The binder covers a patch of prefoldin subunit alpha 2 from Thermococcus where a stretch of helix lies beside short strands and a loop. The binder itself is a helical minibinder of 78 residues.

Target sequence: MAEEKKTRTLEQIQDEIRSYLGEIEYLRSQVGVIDATITDLRTVDATLAYLKEKGKGKEIYIPLGSGVAIRGKIENPDDVIMDVGAGILVGATVDEARENIEKRIKALMDLRLALLRKIEEDTRKVNELLKELQEMQPEKRE

Starting binder: SLEEKIAEAIRKFKRGEISLEEFKEELRKIGRESGDPDEFYFQFNIFKDLLVEDEDLLQEISPAGLEVYEELKREEAQ

Folding the sequences together gives this model.
């Protein structure tokens, strides 16, 4: 049957606008978290590529915390350890780790795109509601 | 050295002596002078983690370093 959204009160339109704006703010926050995670994953990916090519024998500093570090040398740069969830550590080659990171970045980019599309959709609804609100002149308050 | 220049740039930003944009420009200069963006970025991440414990600062420093690195890699591909 026909939609019955034509006869909204001023308060109902304002409440809907507030609700969509709140959702937009939340979604933007989630995009920010995703972007930070992608930055971290890209950083690790670049480090792994460097280690595979130039890591053997490289002197590094291993942080112990509180501004203290110990010197080490990389003996086998193609032997890395990944946390695959819940603190479970597995051994992997650099190529295996990079493949895992690539898949994670791709999944995050897909999620990021979906969130941006929802933000765009919500923004359009806010604009429609703002037009509806403009058509409801204050002088009609009697 | 490369390491010393990176560490000093990070210290300047941490102490508030330079802005984020000035920090990125210093990193660009260091990375270009090194002639090896991959070595630059590897050392950058070591000293970032060594010198910075403040999570809010890391949220500024980490993306800045990655931005510069990606810029340098694009220049290398030209």
């Amino acid at each position: 049957m026909a939609e019955e959204k034509k006869t909204r009160t001023l308060e109902q339109i304002q409440d809907e606008i507030r609700s969509y704006l709140g959702e937009i703010e939340y979604l933007r926050s989630q995009v920010g978290v995703i972007d930070a995670t992608i930055t971290d994953l890209r950083t690790v990916d670049a480090t792994l590529a460097y280690l595979k090519e130039k890591g053997k024998g490289k002197e590094i500093y291993i942080p112990l915390g509180s501004g203290v570090a110990i010197r080490g040398k990389i003996e086998n740069p193609d032997d890395v350890i990944m946390d695959v969830g819940a603190g479970i550590l597995v051994g992997a080659t650099v190529d295996e780790a990079r493949e895992n990171i690539e898949k994670r970045i791709k999944a995050l980019m897909d999620l990021r795109l979906a969130l941006l599309r929802k933000i765009e959709e919500d923004t359009r609804k806010v604009n429609e509601l703002l037009k509806e609100l403009q058509e409801m002149q204050p002088e009609k308050r009697e | 050295s490369l390491e010393e220049k990176i560490a000093e740039a990070i210290r300047k930003f941490k102490r508030g002596e330079i802005s984020l944009e000035e920090f990125k420009e210093e990193l660009r200069k260091i990375g270009r002078e090194s002639g090896d963006p991959d070595e630059f970025y590897f050392q950058f991440n070591i000293f970032k983690d060594l010198l910075v414990e403040d999570e809010d600062l890391l949220q500024e420093i980490s993306p800045a370093g990655l931005e510069v690195y990606e810029e340098l890699k694009r220049e290398e591909a030209q």

All structures and outcomes here come from computation, and no experiment supports them. Each variant makes one mutation in the current lead, the best design so far, and is compared with it. We begin with a design that the prediction cannot place reliably on the target.

## Binder position 70

Here is what alanine in place of Glu70 does to this binder: it leaves predicted affinity about the same. Removing this acidic side chain from helix 4 still gives no trustworthy binding arrangement, so there are no contacts to compare. The starting design remains the current lead.

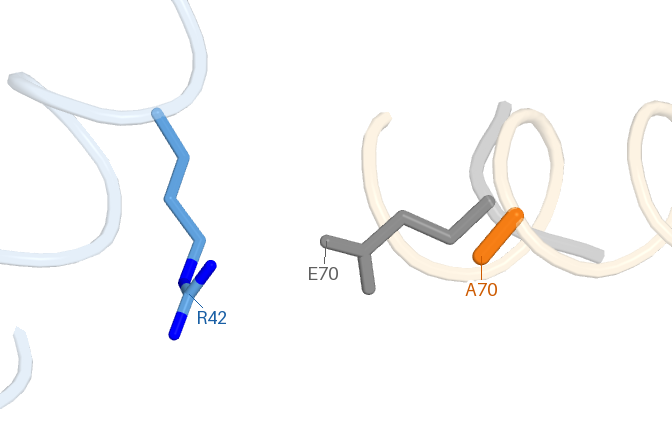
Alanine (orange) in place of binder Glu70 (gray), with target Arg42 (blue). These views use one predicted model apiece and draw its polar contacts as dashes; the text goes by what most predictions agree on, which may be fewer bonds.

## Binder position 41

With phenylalanine in place of Tyr41, predicted binding improves greatly. The binder now takes up a well-defined position, with this helix 3 ring resting on target Thr43 and Ala46. The mutation removes only a hydroxyl, which suggests that the methyl groups of this patch suit a wholly nonpolar ring. Phe41 is carried forward.

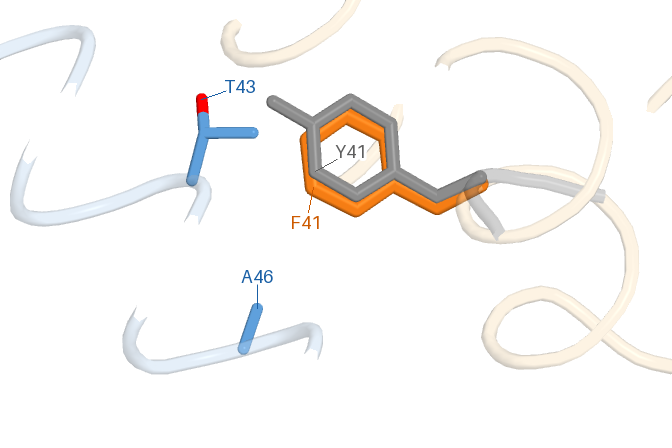
Phenylalanine in place of binder Tyr41, with target Thr43 and Ala46.

## Binder position 50

The expectation is that isoleucine in place of Leu50 strengthens binding. Leucine, on helix 3, only grazes target Ala69, whereas isoleucine nestles against target Pro63, Gly67 and Ala69. Binder Phe47 also meets target Tyr61, and binder Glu53 gains a hydrogen bond to the backbone of target Ser66. Isoleucine branches closer to the main chain, a shape that probably fits these small residues better. Ile50 joins the current lead.

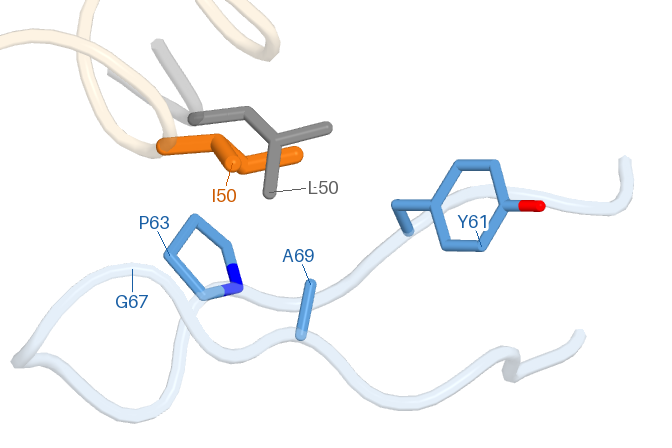
Isoleucine in place of binder Leu50, with target Tyr61, Pro63, Gly67 and Ala69.

## Binder position 47

Glycine in place of Phe47 sharply lowers predicted affinity. The helix 3 ring lies against target Tyr61, and glycine has no side chain to replace it. The loss spreads: binder Phe42 leaves target Ile60, and binder Ile50 leaves target Pro63 and Ala69. Glycine also tends to loosen helices, so both lost packing and added flexibility may contribute. Phe47 stays.

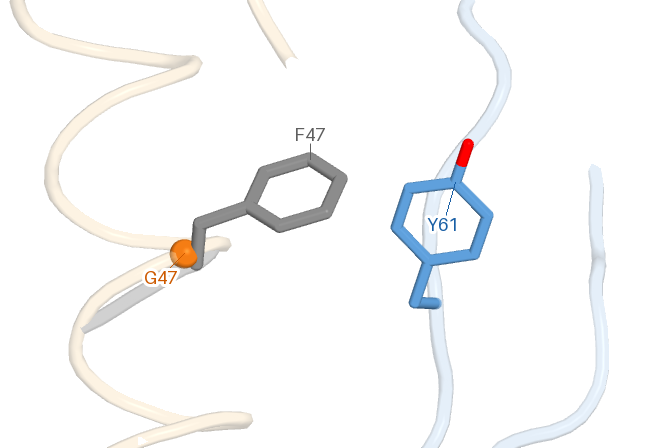
Glycine in place of binder Phe47, with target Tyr61.

## Binder position 39

With leucine in place of Glu39, modelled binding is greatly reduced. The glutamate, on helix 3, forms a hydrogen bond with target Tyr50 and a salt bridge with target Lys58. Leucine can form neither, and the binder no longer has a reliable placement. This polar pairing seems to help locate the whole helix, and Glu39 is kept.

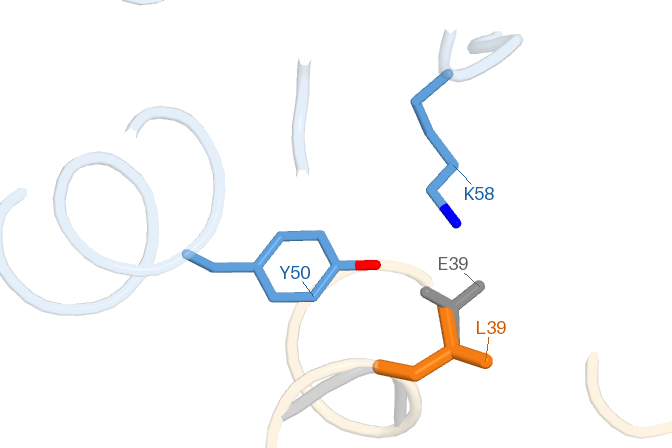
Leucine in place of binder Glu39, with target Tyr50 and Lys58.

## Binder position 39, aspartate

Aspartate in place of Glu39 is expected to weaken binding. It retains both the hydrogen bond to target Tyr50 and the salt bridge to target Lys58, so the contacts alone do not explain the decline. Being one carbon shorter, it may reach those partners with poorer geometry. The current lead keeps glutamate.

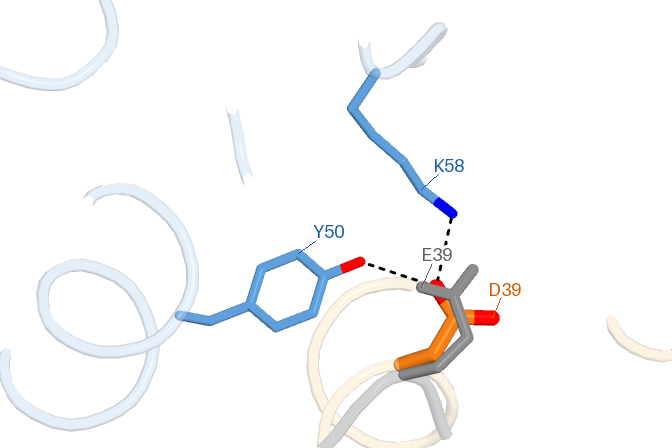
Aspartate in place of binder Glu39, with target Tyr50 and Lys58.

## Binder position 38

Here is what asparagine in place of Asp38 does: it raises predicted affinity. Both side chains lie against target Tyr50 from helix 3. Meanwhile, salt bridges disappear between binder Asp36 and target Lys54 and between binder Glu70 and target Arg42, so the gain is not evident from the contacts. A neutral amide may be easier to shield from water beside the ring than a charged carboxylate. Asn38 is carried forward.

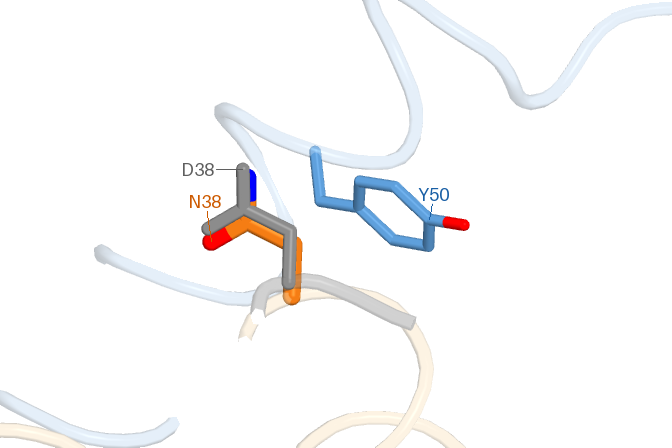
Asparagine in place of binder Asp38, with target Tyr50.

## Binder position 66

After phenylalanine is put in place of Leu66, computed binding is essentially unchanged. Either side chain reaches from helix 4 to target Thr39 and Arg42, although binder Pro63 loses touch with target Thr39 in the variant. The site appears to accept a larger hydrophobic group without rewarding it. Leu66 remains.

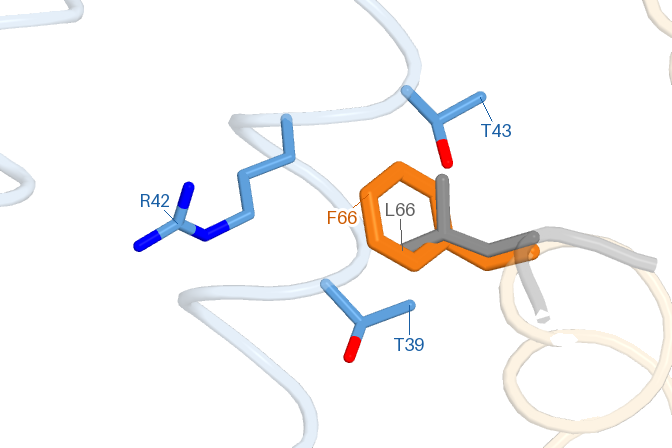
Phenylalanine in place of binder Leu66, with target Thr39, Arg42 and Thr43.

## Binder position 61

The prediction is that valine in place of Ile61 weakens binding. Neither residue makes lasting contact with the target, so the interface offers no direct explanation. The extra carbon of isoleucine may help pack helix 4 within the binder. Ile61 is retained.

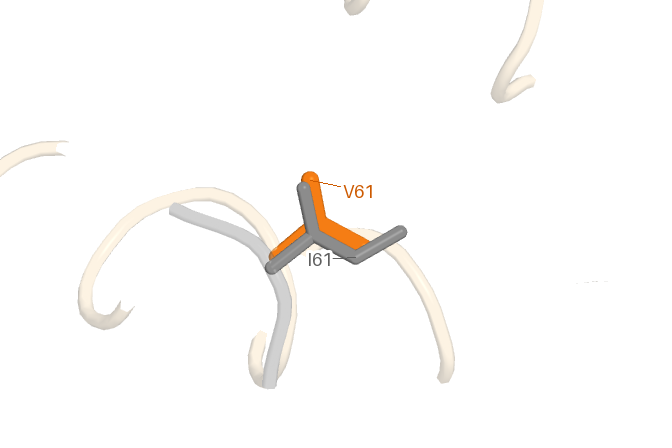
Valine in place of binder Ile61, with no target residue near enough to be drawn.

## Binder position 12

Arginine in place of Lys12 keeps predicted affinity about where it is. This helix 1 position has no persistent target contact with either residue. Exchanging one long, positive side chain for another is a mild change at such a site, and the current lead keeps Lys12.

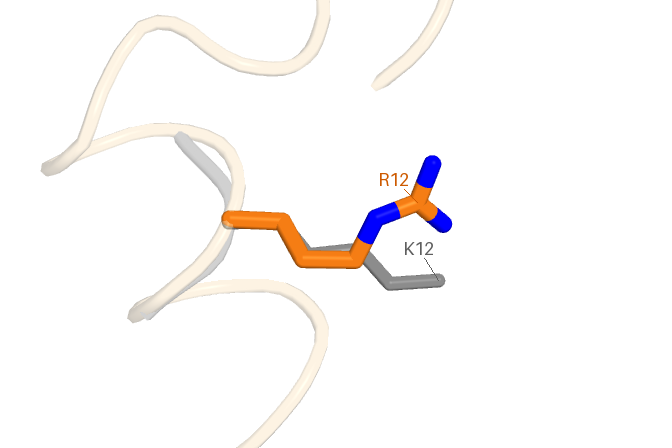
Arginine in place of binder Lys12, with no target residue within drawing range.

## Binder position 50, aspartate

With aspartate in place of Ile50, modelled binding falls steeply. Isoleucine covers target Pro63, Gly67 and Ala69, while aspartate holds on to none of them. Binder Phe47 also leaves target Tyr61, binder Asp49 leaves target Pro63, and binder Glu53 loses its hydrogen bond to target Ser66. A largely nonpolar patch probably cannot repay the cost of stripping water from a carboxylate. Ile50 stays.

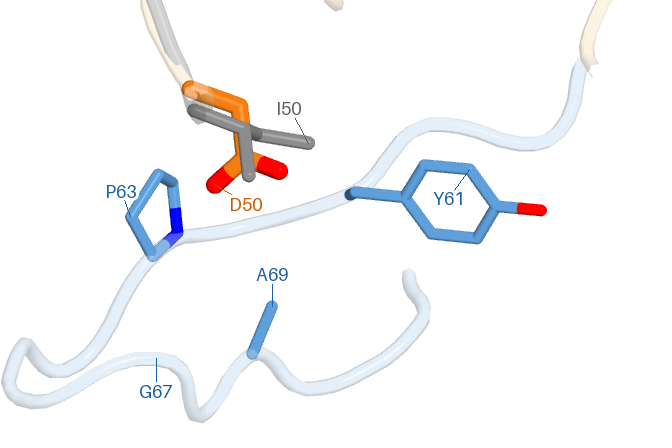
Aspartate in place of binder Ile50, with target Tyr61, Pro63, Gly67 and Ala69.

## Binder position 50, threonine

Threonine in place of Ile50 is expected to weaken binding greatly. It only brushes target Tyr61 and Ala69, and binder Asp49 comes away from target Pro63. New contacts, binder Ile46 on target Ile60 and a hydrogen bond from binder Glu53 to the backbone of target Gly67, do not compensate. Threonine branches as isoleucine does but is smaller and more polar, so branching alone seems insufficient. The variant is set aside.

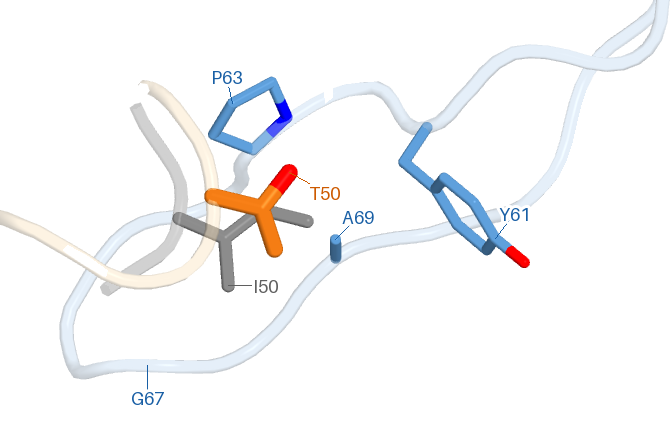
Threonine in place of binder Ile50, with target Tyr61, Pro63, Gly67 and Ala69.

## Binder position 50, leucine

Here is what leucine in place of Ile50 does: it lowers predicted affinity. The restored leucine leans on target Tyr61 instead of Pro63, Gly67 and Ala69. Binder Asp49 loses target Pro63, and binder Glu53 loses the backbone of target Ser66. Since leucine and isoleucine are isomers, the comparison suggests that shape matters here as well as hydrophobicity. Isoleucine is kept.

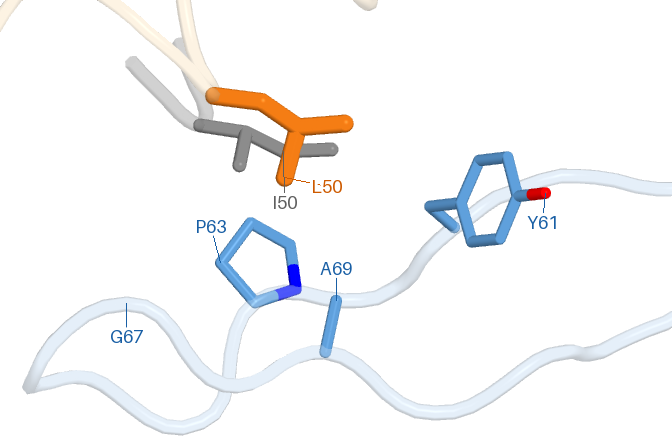
Leucine in place of binder Ile50, with target Tyr61, Pro63, Gly67 and Ala69.

## Binder position 46

With leucine in place of Ile46, computed binding is much reduced. Isoleucine on helix 3 touches target Tyr61, and leucine touches target Ile60 as well. However, binder Ile50 gains target Tyr61 while losing Gly67, and binder Asp49 loses target Pro63. The new shape may shift the helix away from its fit at the loop, so an added contact need not be a benefit. Ile46 remains.

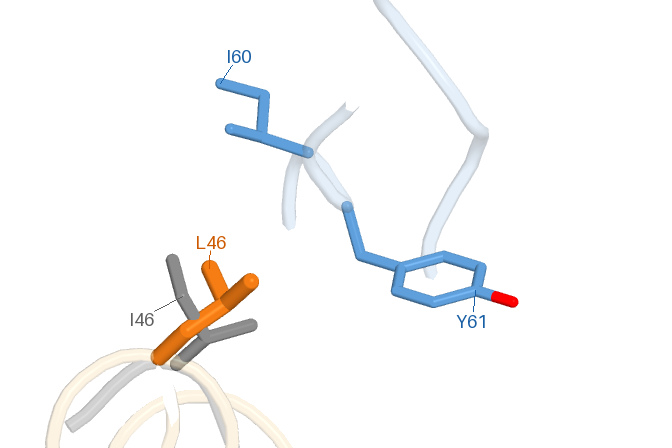
Leucine in place of binder Ile46, with target Ile60 and Tyr61.

## Binder position 49

The expectation is that lysine in place of Asp49 strengthens binding. Both residues rest on target Pro63 from helix 3, and no new salt bridge appears, so the contacts leave the reason open. Lysine's hydrocarbon stem may suit the proline ring better, and lysine also favors helices more than aspartate does. Lys49 enters the current lead.

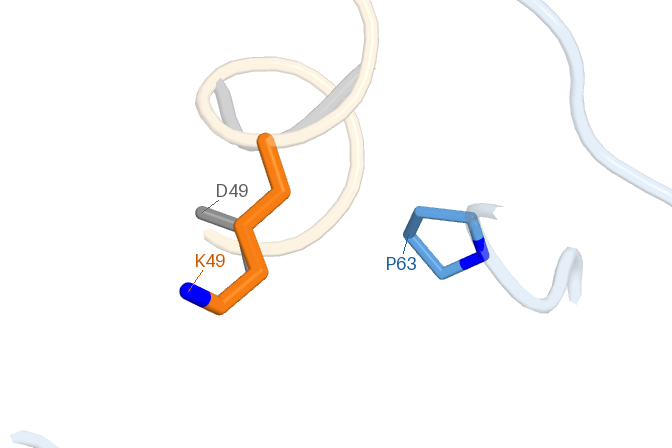
Lysine in place of binder Asp49, with target Pro63.

## Binder position 39, glutamine

Glutamine in place of Glu39 greatly lowers predicted affinity. The amide hydrogen bonds to target Tyr50 and Lys58 and lies against the tyrosine, but the salt bridge is gone. Binder Ile50 also slips from target Pro63 and Gly67 to Tyr61. Taken with leucine and aspartate, this suggests that the negative charge matters most and that length refines the fit. Glu39 stays.

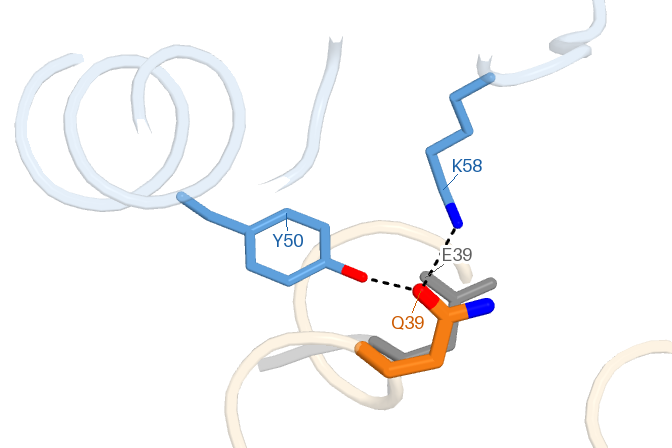
Glutamine in place of binder Glu39, with target Tyr50 and Lys58.

## Binder position 41, tyrosine

With tyrosine back in place of Phe41, modelled binding is greatly reduced. The ring still covers target Thr43 and Ala46, and the residue even adds a hydrogen bond to Thr43. That bond may fail to repay the water contacts the hydroxyl gives up on binding, which would agree with the earlier exchange in the other direction. Phe41 is retained.

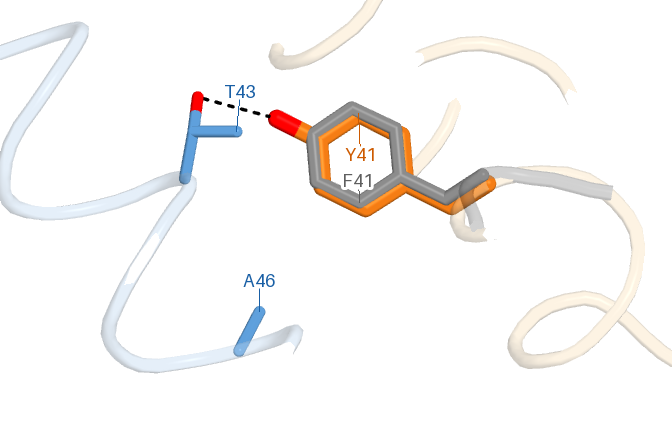
Tyrosine in place of binder Phe41, with target Thr43 and Ala46.

## Binder position 41, threonine

Threonine in place of Phe41 is predicted to weaken binding severely. The ring's cover over target Thr43 and Ala46 is removed, and no dependable arrangement of the complex remains. Considering tyrosine too, this site appears to need a side chain that is both large and nonpolar. The current lead is unchanged.

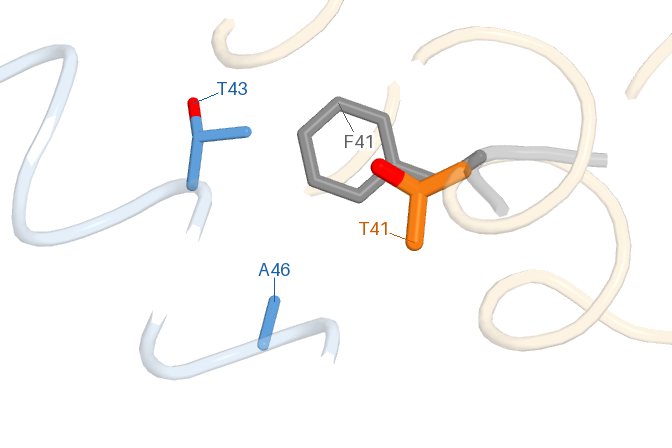
Threonine in place of binder Phe41, with target Thr43 and Ala46.

## Binder position 3

Here is what lysine in place of Glu3 does: it leaves predicted affinity much the same. The glutamate on helix 1 only skims target Tyr61, and lysine has no lasting target contact. Even a reversal of charge seems to matter little at this fringe, and Glu3 is kept.

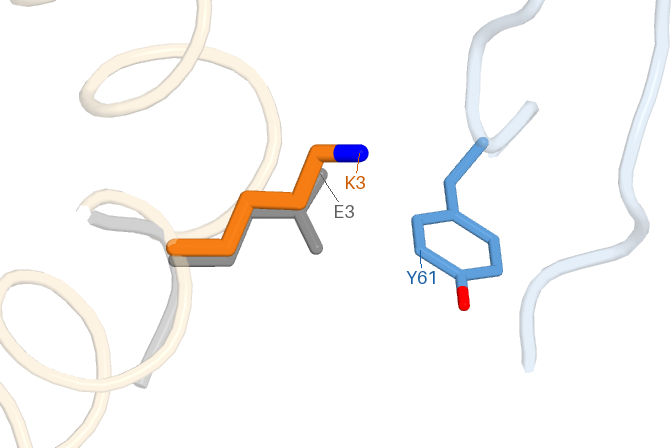
Lysine in place of binder Glu3, with target Tyr61.

## What the target wants

The best design overall combines Asn38, Phe41, Lys49 and Ile50. It has a confidently modelled interface and is predicted to bind far better than the start.

Final binder: SLEEKIAEAIRKFKRGEISLEEFKEELRKIGRESGDPNEFFFQFNIFKKILVEDEDLLQEISPAGLEVYEELKREEAQ

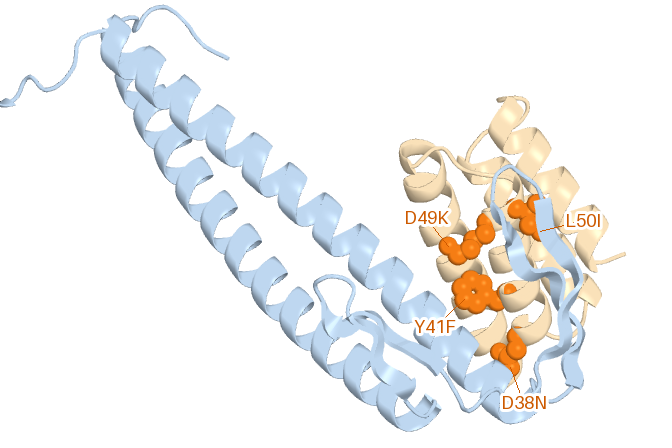
The whole final complex, with the target pale blue, the binder pale orange and the side chains that differ from the start as orange spheres.

The predictions favor an interface carried by binder helix 3. Near its beginning, they favor Glu39 paired with target Tyr50 and Lys58, and neutral Asn38 beside the same tyrosine. Next comes the nonpolar ring of Phe41 over target Thr43 and Ala46. Binder Phe42 spans target Thr47, Tyr50, Leu51, Lys58 and Ile60, though no variant tests it.

Farther along, the predictions favor binder Ile46 and Phe47 against target Tyr61, Lys49 on target Pro63, and Ile50 fitted to target Pro63, Gly67 and Ala69, with binder Glu53 reaching the backbone of target Ser66. Helix 4 adds support along the target helix, where binder position 66 accepts leucine or phenylalanine.

In the binder, the predictions argue against neutralizing or shortening Glu39, placing hydroxyl-bearing or small residues at 41 or polar ones at 50, and removing the ring at 47. They also discourage treating similar hydrophobic residues as interchangeable: isoleucine fares better than leucine at 46 and 50, and better than valine at 61.